Tuning a helical minibinder against a Colletotrichum protein

The target is a fungal N-terminal domain-containing protein from the Colletotrichum gloeosporioides species complex, possibly represented here by a single domain. Its binding site is a largely helical surface that mixes hydrophobic and polar side chains. Every structure and outcome below is a prediction, and nothing has been measured.

Target sequence: MEAAAGIVGLLSFAGQLLNGLVKLNEYIQDQRESDIRTENATRETELMISTITGLRSALQSVKDSNSTCDGTPWASHIVTLHTQLERCSRDLDDWVENHKPPSGPSSKRQKVSEVLQNRRVRAVRTLESKLVSHRAQISLSIGALNMWVYLSMLEVTILGL

Starting binder: SERKEKAKRLKEKARSYMKMAFEAQKELQESDDDDDGDSDSAAVEMFQIFWAAMQDEIEEILE

A model of the two together, with the target as the first chain:
Amino acid sequence: MEAAAGIVGLLSFAGQLLNGLVKLNEYIQDQRESDIRTENATRETELMISTITGLRSALQSVKDSNSTCDGTPWASHIVTLHTQLERCSRDLDDWVENHKPPSGPSSKRQKVSEVLQNRRVRAVRTLESKLVSHRAQISLSIGALNMWVYLSMLEVTILGL
Amino acid sequence: SERKEKAKRLKEKARSYMKMAFEAQKELQESDDDDDGDSDSAAVEMFQIFWAAMQDEIEEILE
Repeated sequence: MEAAAGIVGLLSFAGQLLNGLVKLNEYIQDQRESDIRTENATRETELMISTITGLRSALQSVKDSNSTCDGTPWASHIVTLHTQLERCSRDLDDWVENHKPPSGPSSKRQKVSEVLQNRRVRAVRTLESKLVSHRAQISLSIGALNMWVYLSMLEVTILGL
Repeated sequence: SERKEKAKRLKEKARSYMKMAFEAQKELQESDDDDDGDSDSAAVEMFQIFWAAMQDEIEEILE
């Protein structure tokens, strides 16, 4: 039951991360200053949303499989995946916090300095790079989870386990 | 039976791929503080090929 509880926790965390990504995507799309590099970050955010949706499907399939998969390697995979999602969530939260528009009474149009514009470009590149890296690492976990489901079917159907 | 023996071999092969994927994920996690984004994509692409091949073999046995 510990593996099942870990899967349920991962499903909940992946759902929270998905909600955060959707809001991030809306934030990026609502930016008035639009350029090619903002469009790439939007694309990478949408790819990550698709990846997290796929992760949730894979986790649900594992939960539904009724498999008594061999224990120790799966406990390690669950811990590793939880760590990966936590790092992804932290990176996204840090990015949003560091790039919030200043709040205050002055919302009038002001000249954007070259320094601020360069910071925005670097921030968007950093977000894109982190999304690509996290997506790659999460994709490895999806493959392993899908193999878990196939092994469960093989065990039940052919091996009589 | 031949079907059961083939299934046992596929199970062991799939477990080996899963172990390799876990170890690759751990290495990527530990180097995440470093700049190595290109190797992340190469590892994912390699395991996607292995995964597809294993899935095809398992589906063939399940038929």

The binder contacts the target through two helices. In what follows, residues numbered up to 63 are the binder's, and all higher numbers are the target's. Each mutant is compared with the parent, the best design so far.

The first mutant combines Ala14Gly, Phe22Gln and Ser41Ala, and its predicted affinity is higher. On the first helix, Phe22 lies against the target's Ser76, His77 and Thr80. Gln22 keeps the His77 contact and adds hydrogen bonds to Ser76 and Thr80, so an amide plausibly suits this polar patch. Gly14 loosens from Met147 and Leu151, and Ala41 gives up a faint contact with Ala136. Their separate effects are unknown, and all three pass into the new parent.

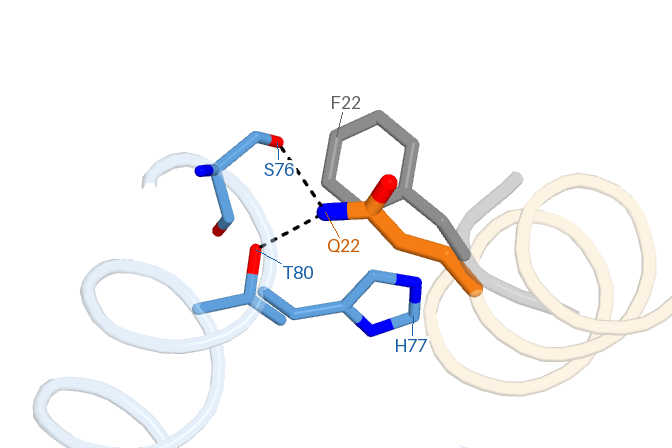
Phe22Gln beside Ser76, His77 and Thr80, with the old side chain gray, the new one orange and target residues blue. Each close-up shows one of several predicted models, with close polar atoms joined by dashes; only those that persist from model to model count as bonds in the text.

With Lys19Arg and Gln25Leu, the modelled interface improves. Position 19 makes no lasting contact with either side chain. Gln25 hydrogen-bonds to Gln84, Ser141 and the Gln137 backbone, whereas Leu25 rests against Thr80, Gln137 and Leu140. Burying a nonpolar side chain here may be worth more than those bonds. This mutant becomes the parent.

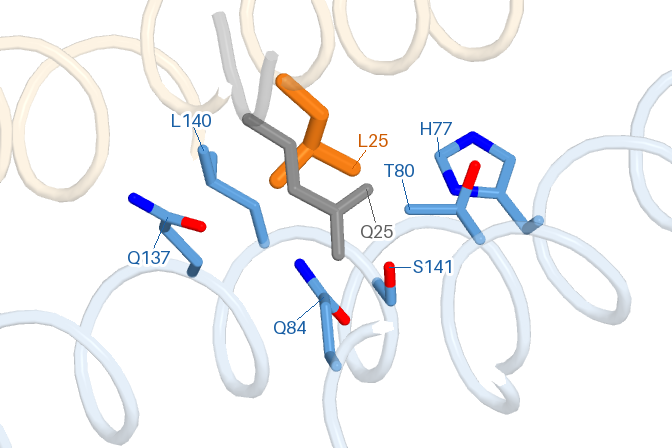
Gln25Leu among His77, Thr80, Gln84, Gln137, Leu140 and Ser141.

Leu28Glu with Asp34Pro sends computed binding sharply down. Leu28 leans on Gln137, but the glutamate only grazes it and Arg87. Position 34 is in the binder's loop and has no stable target contact before or after. Lost packing or a proline-constrained loop could be responsible. The parent is kept.

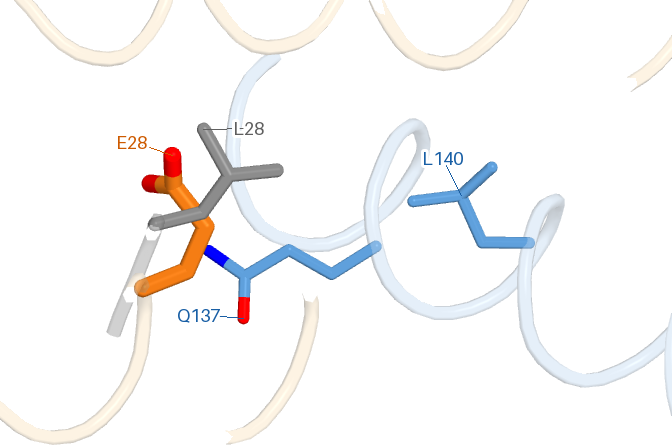
Leu28Glu near Gln137 and Leu140.

A mutant carrying Arg3Ser and Lys8Leu is expected to be a much weaker binder. At the start of the first helix, the long Arg3 side chain covers Ile158, which serine hardly reaches. Leu8 meets Leu159 just as lysine does. Uncovering Ile158 may contribute, though the contacts explain little of so large a drop.

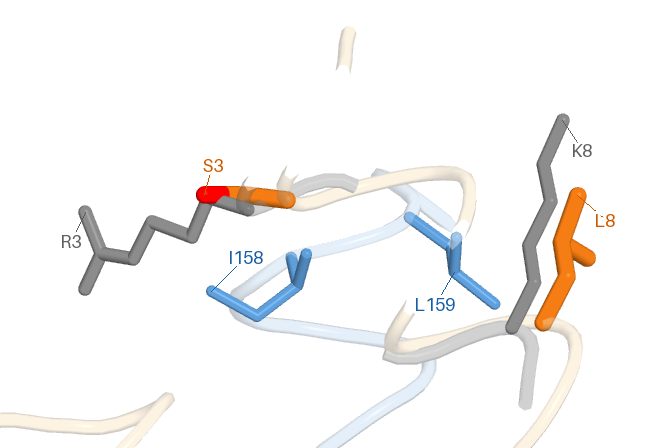
Lys8Leu and Arg3Ser beside Ile158 and Leu159.

Ala7Gly, Met18Gln and Asp40Tyr together come out far behind in the prediction. Met18 fills a hydrophobic site formed by Pro73, Trp74, Ala144, Met147 and Trp148. Glutamine keeps only the Met147 packing, while bonding to the Ala144 backbone. Gly7 largely withdraws from Leu154, Ile158 and Leu159. Tyr40 retains a hydrogen bond to Ser133 and adds packing, so the two hydrophobic losses seem the likelier causes.

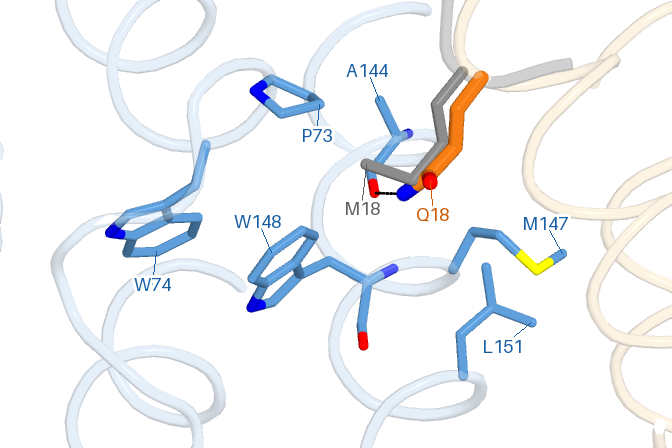
Met18Gln among Pro73, Trp74, Ala144, Met147, Trp148 and Leu151.

For Gln22Leu, Phe47Leu and Leu62Arg, predicted affinity is much lower. Leu22 sits against Pro73, Ser76 and His77 but cannot reproduce glutamine's side-chain hydrogen bonds. On the second helix, Leu47 still meets Leu140, while Arg62 keeps Met153 and loses Thr157 and Ile158. Removing polar groups from one patch and adding charge to a hydrophobic one may both hurt.

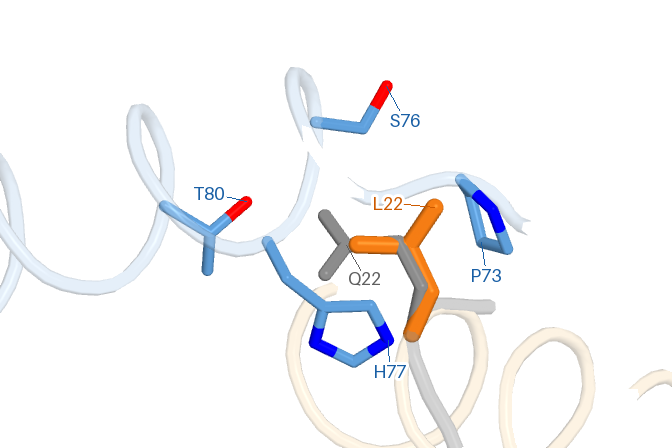
Gln22Leu beside Pro73, Ser76, His77 and Thr80.

The combination of Leu10Ile, Leu25Arg and Leu62Glu makes the modelled interface deteriorate severely. No reliable binding arrangement emerges, so the new contacts are unknown. In the parent, Leu10 only brushes Leu151 and Leu154, whereas Leu25 and Leu62 each pack closely. Charging those two hydrophobic contacts is a reasonable suspect.

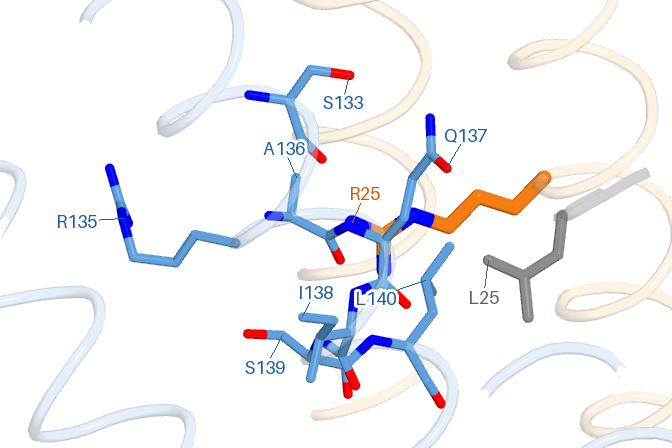
Leu25Arg near Ala136, Gln137, Leu140 and their neighbors, with the mutant overlaid on the parent's pose.

With Leu28Gln and Val44Phe, computed binding falls a long way. Gln28 preserves the Gln137 contact. Val44 fits against Ala136 and Leu140, while the larger phenylalanine trades Ala136 for Ser139. The ring may fit poorly here, although this is also the second mutant to suffer with a polar residue replacing Leu28.

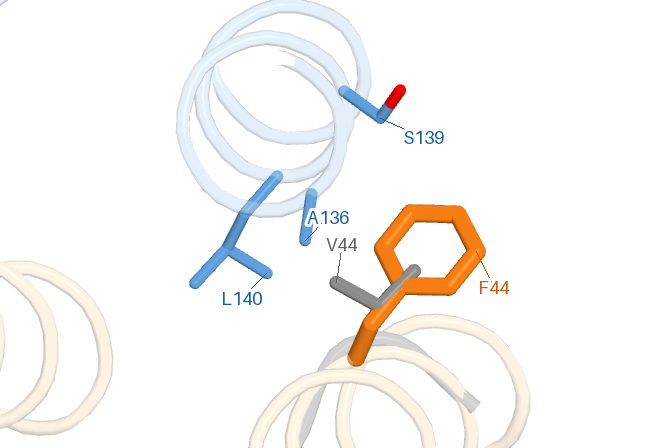
Val44Phe beside Ala136, Ser139 and Leu140.

Ala7Ser, Ile58Trp and Leu62Ile give a mutant expected to be a far weaker binder. Its placement on the target is too uncertain to read contacts from. In the parent, Ala7 nestles against Leu154, Ile158 and Leu159, Ile58 against Tyr150 and Leu154, and Leu62 against Met153, Thr157 and Ile158. A hydroxyl, a bulky ring or altered branching could each disturb this close fit.

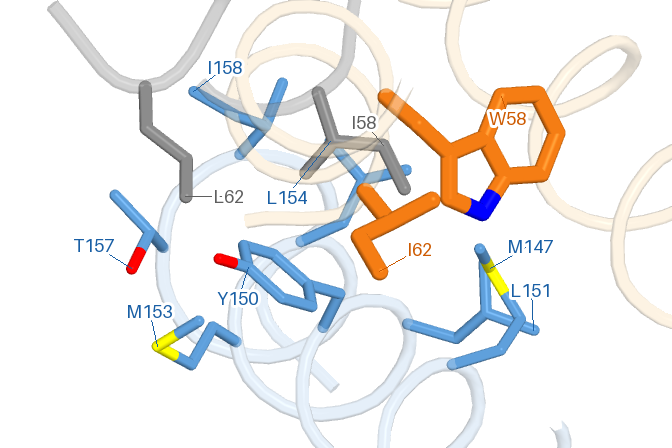
Ile58Trp and Leu62Ile near Tyr150, Met153, Leu154, Thr157 and Ile158, with the mutant overlaid on the parent's pose.

Lys26Glu with Gln55Ala comes out ahead in the prediction. Lys26 has no lasting contact, and glutamate only skims Thr80. Ala55 packs against Tyr150 as glutamine does, suggesting that a small, helix-favoring residue is enough. Elsewhere, Tyr17 gains contact with Met147 and Ala21 with Leu140, and Gln22 bonds to the His77 backbone, while Ala7 loses Leu154 and Trp51 loses Ala144. The gain may reflect this resettling, and the mutant becomes the parent.

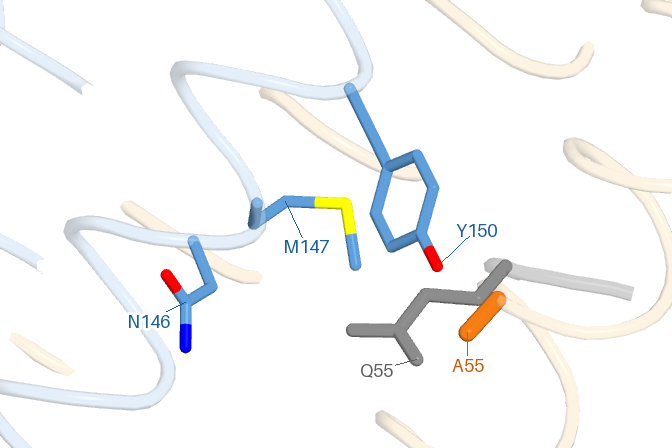
Gln55Ala beside Asn146, Met147 and Tyr150.

Predicted affinity is lower for Arg15Lys with Gln29Asn. Lys15 forms a salt bridge with Asp70, where arginine merely brushes Leu151. The shorter Asn29, however, gives up glutamine's hydrogen bond to the Thr80 backbone and makes an extra one to Arg87. The Tyr17 and Ala21 contacts also disappear, so a new salt bridge does not ensure a better design. The parent stays.

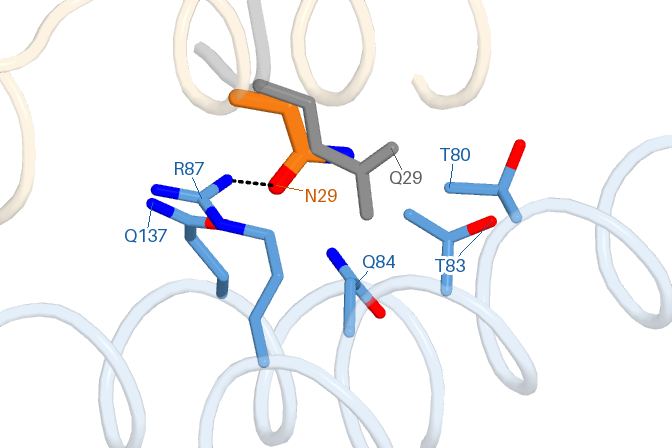
Gln29Asn among Thr80, Thr83, Gln84, Arg87 and Gln137.

When Met18Ser accompanies Gln29Asn, the modelled interface deteriorates greatly. Asn29 makes the same exchange as before. Ser18 adds a hydrogen bond to His77 and still touches Trp74, but abandons Met147 and Trp148. Together with the glutamine result, this suggests that hydrogen bonds cannot replace methionine's hydrophobic bulk.

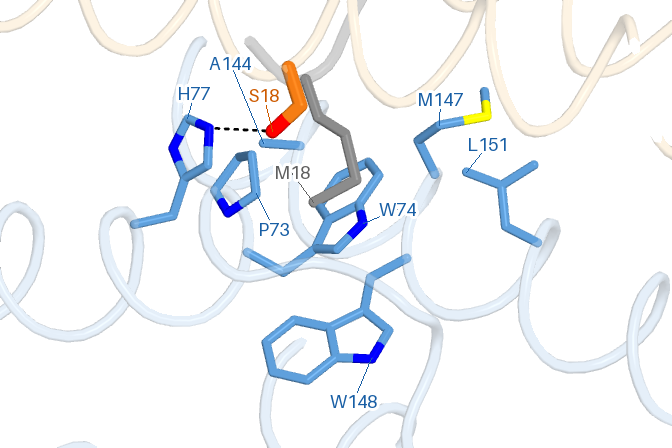
Met18Ser near Trp74, His77, Met147, Trp148 and their neighbors.

Lys11Glu, Asp40Ala and Phe47Tyr bring computed binding down. Lys11 forms a salt bridge with Glu155, and the substitution puts two negative charges side by side instead. Ala40 loses aspartate's hydrogen bonds to Ser133 and Gln137, while Tyr47 keeps the Leu140 contact. Either polar loss could account for the decline.

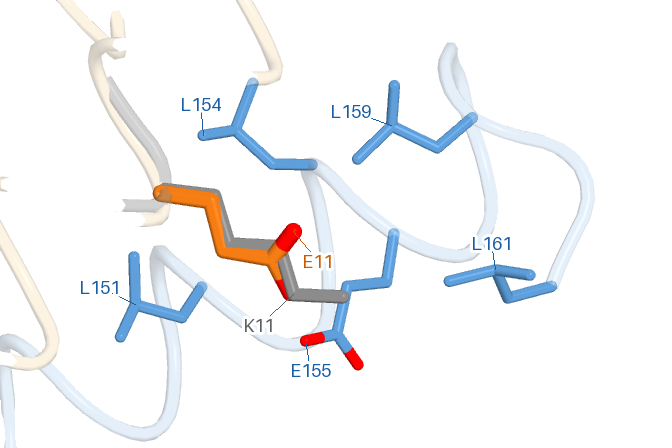
Lys11Glu beside Leu151, Leu154, Glu155, Leu159 and Leu161.

The mutant with Ala21Ser, Gln22Asn and Val44Ala is expected to be a weaker binder. Ser21 exchanges packing on Leu140 for a hydrogen bond to His77, and Ala44 also loses Leu140. Asn22 keeps a bond to Thr80 but bonds less extensively to His77, and nearby Met18 loses Met147. Reduced cover of the hydrophobic surface is a plausible cause.

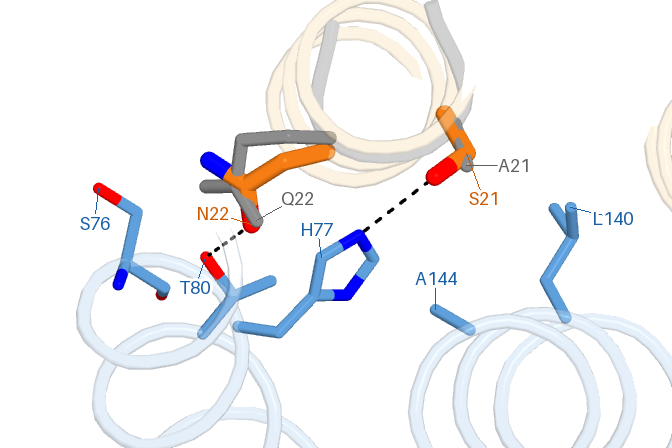
Gln22Asn and Ala21Ser near Ser76, His77, Thr80, Leu140 and Ala144.

Gln29Asn paired with Gln48Arg comes out behind in the prediction. Position 48 has no stable target contact in either form. Asn29 again favors Arg87 at the expense of the Thr80 backbone, and Leu25 loses Thr80 too. Three poorer mutants share this asparagine, which suggests that glutamine's reach matters, though it is never changed alone.

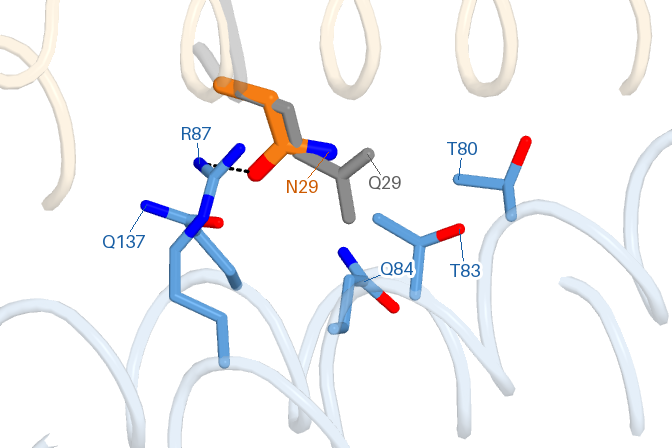
Gln29Asn with Thr80, Thr83, Gln84, Arg87 and Gln137.

Combining Ala21Ser and Gln22Asn with Asp34Glu leaves predicted affinity far lower. Glu34 brings the previously unengaged loop position into a salt bridge with Lys130 and a backbone hydrogen bond with Ser129. Yet Ser21 hardly reaches Leu140, Asn22 swaps Thr80 for the Pro73 backbone, and Tyr17 and Met18 both lose Met147. The loop contacts apparently do not make up for the weakened center.

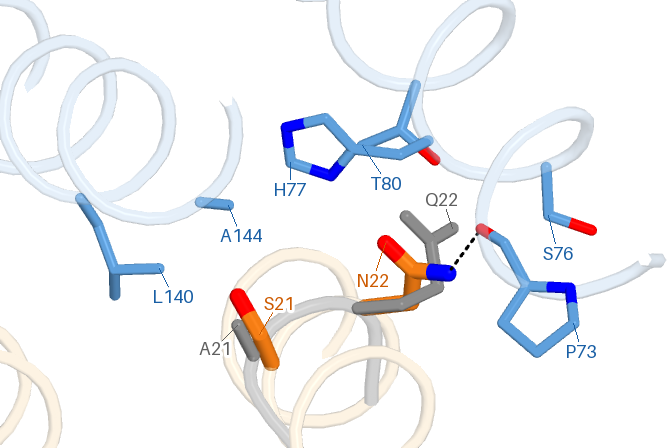
Gln22Asn and Ala21Ser near Pro73, Ser76, His77, Thr80, Leu140 and Ala144.

With Asp34Leu and Ala41Ile, computed binding goes down. Leu34 makes no lasting contact. Ile41 reaches Val132, whereas alanine only grazes Ala136, but Leu25 loses Ser141 and Trp51 loses its hydrogen bond to the Gly143 backbone. The added bulk may shift the binder, or the loop may prefer aspartate.

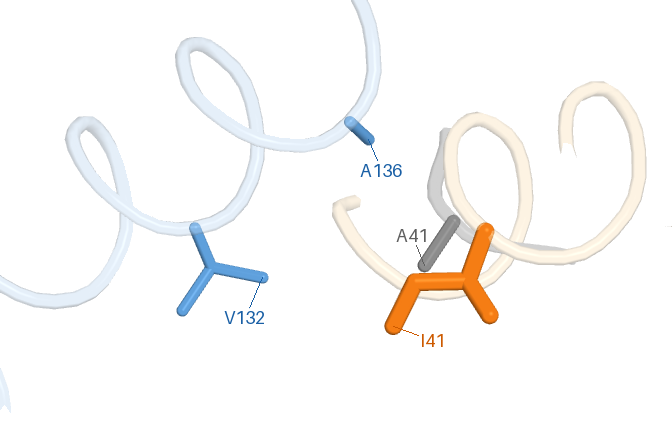
Ala41Ile beside Val132 and Ala136.

The best design overall is the parent carrying Ala14Gly, Lys19Arg, Phe22Gln, Gln25Leu, Lys26Glu, Ser41Ala and Gln55Ala. It comes out far ahead of the starting binder in the prediction, and its interface is modelled with confidence.

Final binder: SERKEKAKRLKEKGRSYMRMAQEALEELQESDDDDDGDSDAAAVEMFQIFWAAMADEIEEILE

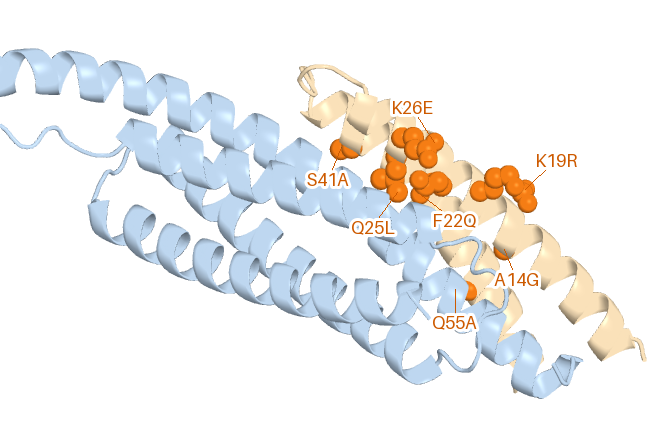
The final complex, with the target pale blue, the binder pale orange and the substituted side chains as orange spheres.

Because the substitutions come in groups, preferences at single positions are inferences. The predictions favor a well-fitted hydrophobic core. Met18 supplies bulk against Trp74, Met147 and Trp148, while Ala21, Leu25, Val44 and Phe47 surround Leu140, with Leu28 alongside on Gln137. Trp51, Ala55 and Ile58 line Tyr150, and Arg3, Ala7 and Leu62 cover the region around Ile158.

They also favor polar side chains of the appropriate length and charge: Gln22 at His77 and Thr80, Gln29 at the Thr80 backbone, Asp40 at Ser133 and Gln137, and a positive residue at position 11 opposite Glu155. They argue against polar replacements at 18, 21 and 28, charges at 25 and 62, large rings at 44 and 58, and shortening either glutamine to asparagine. New contacts at the edge do not appear to repay lost packing in the center.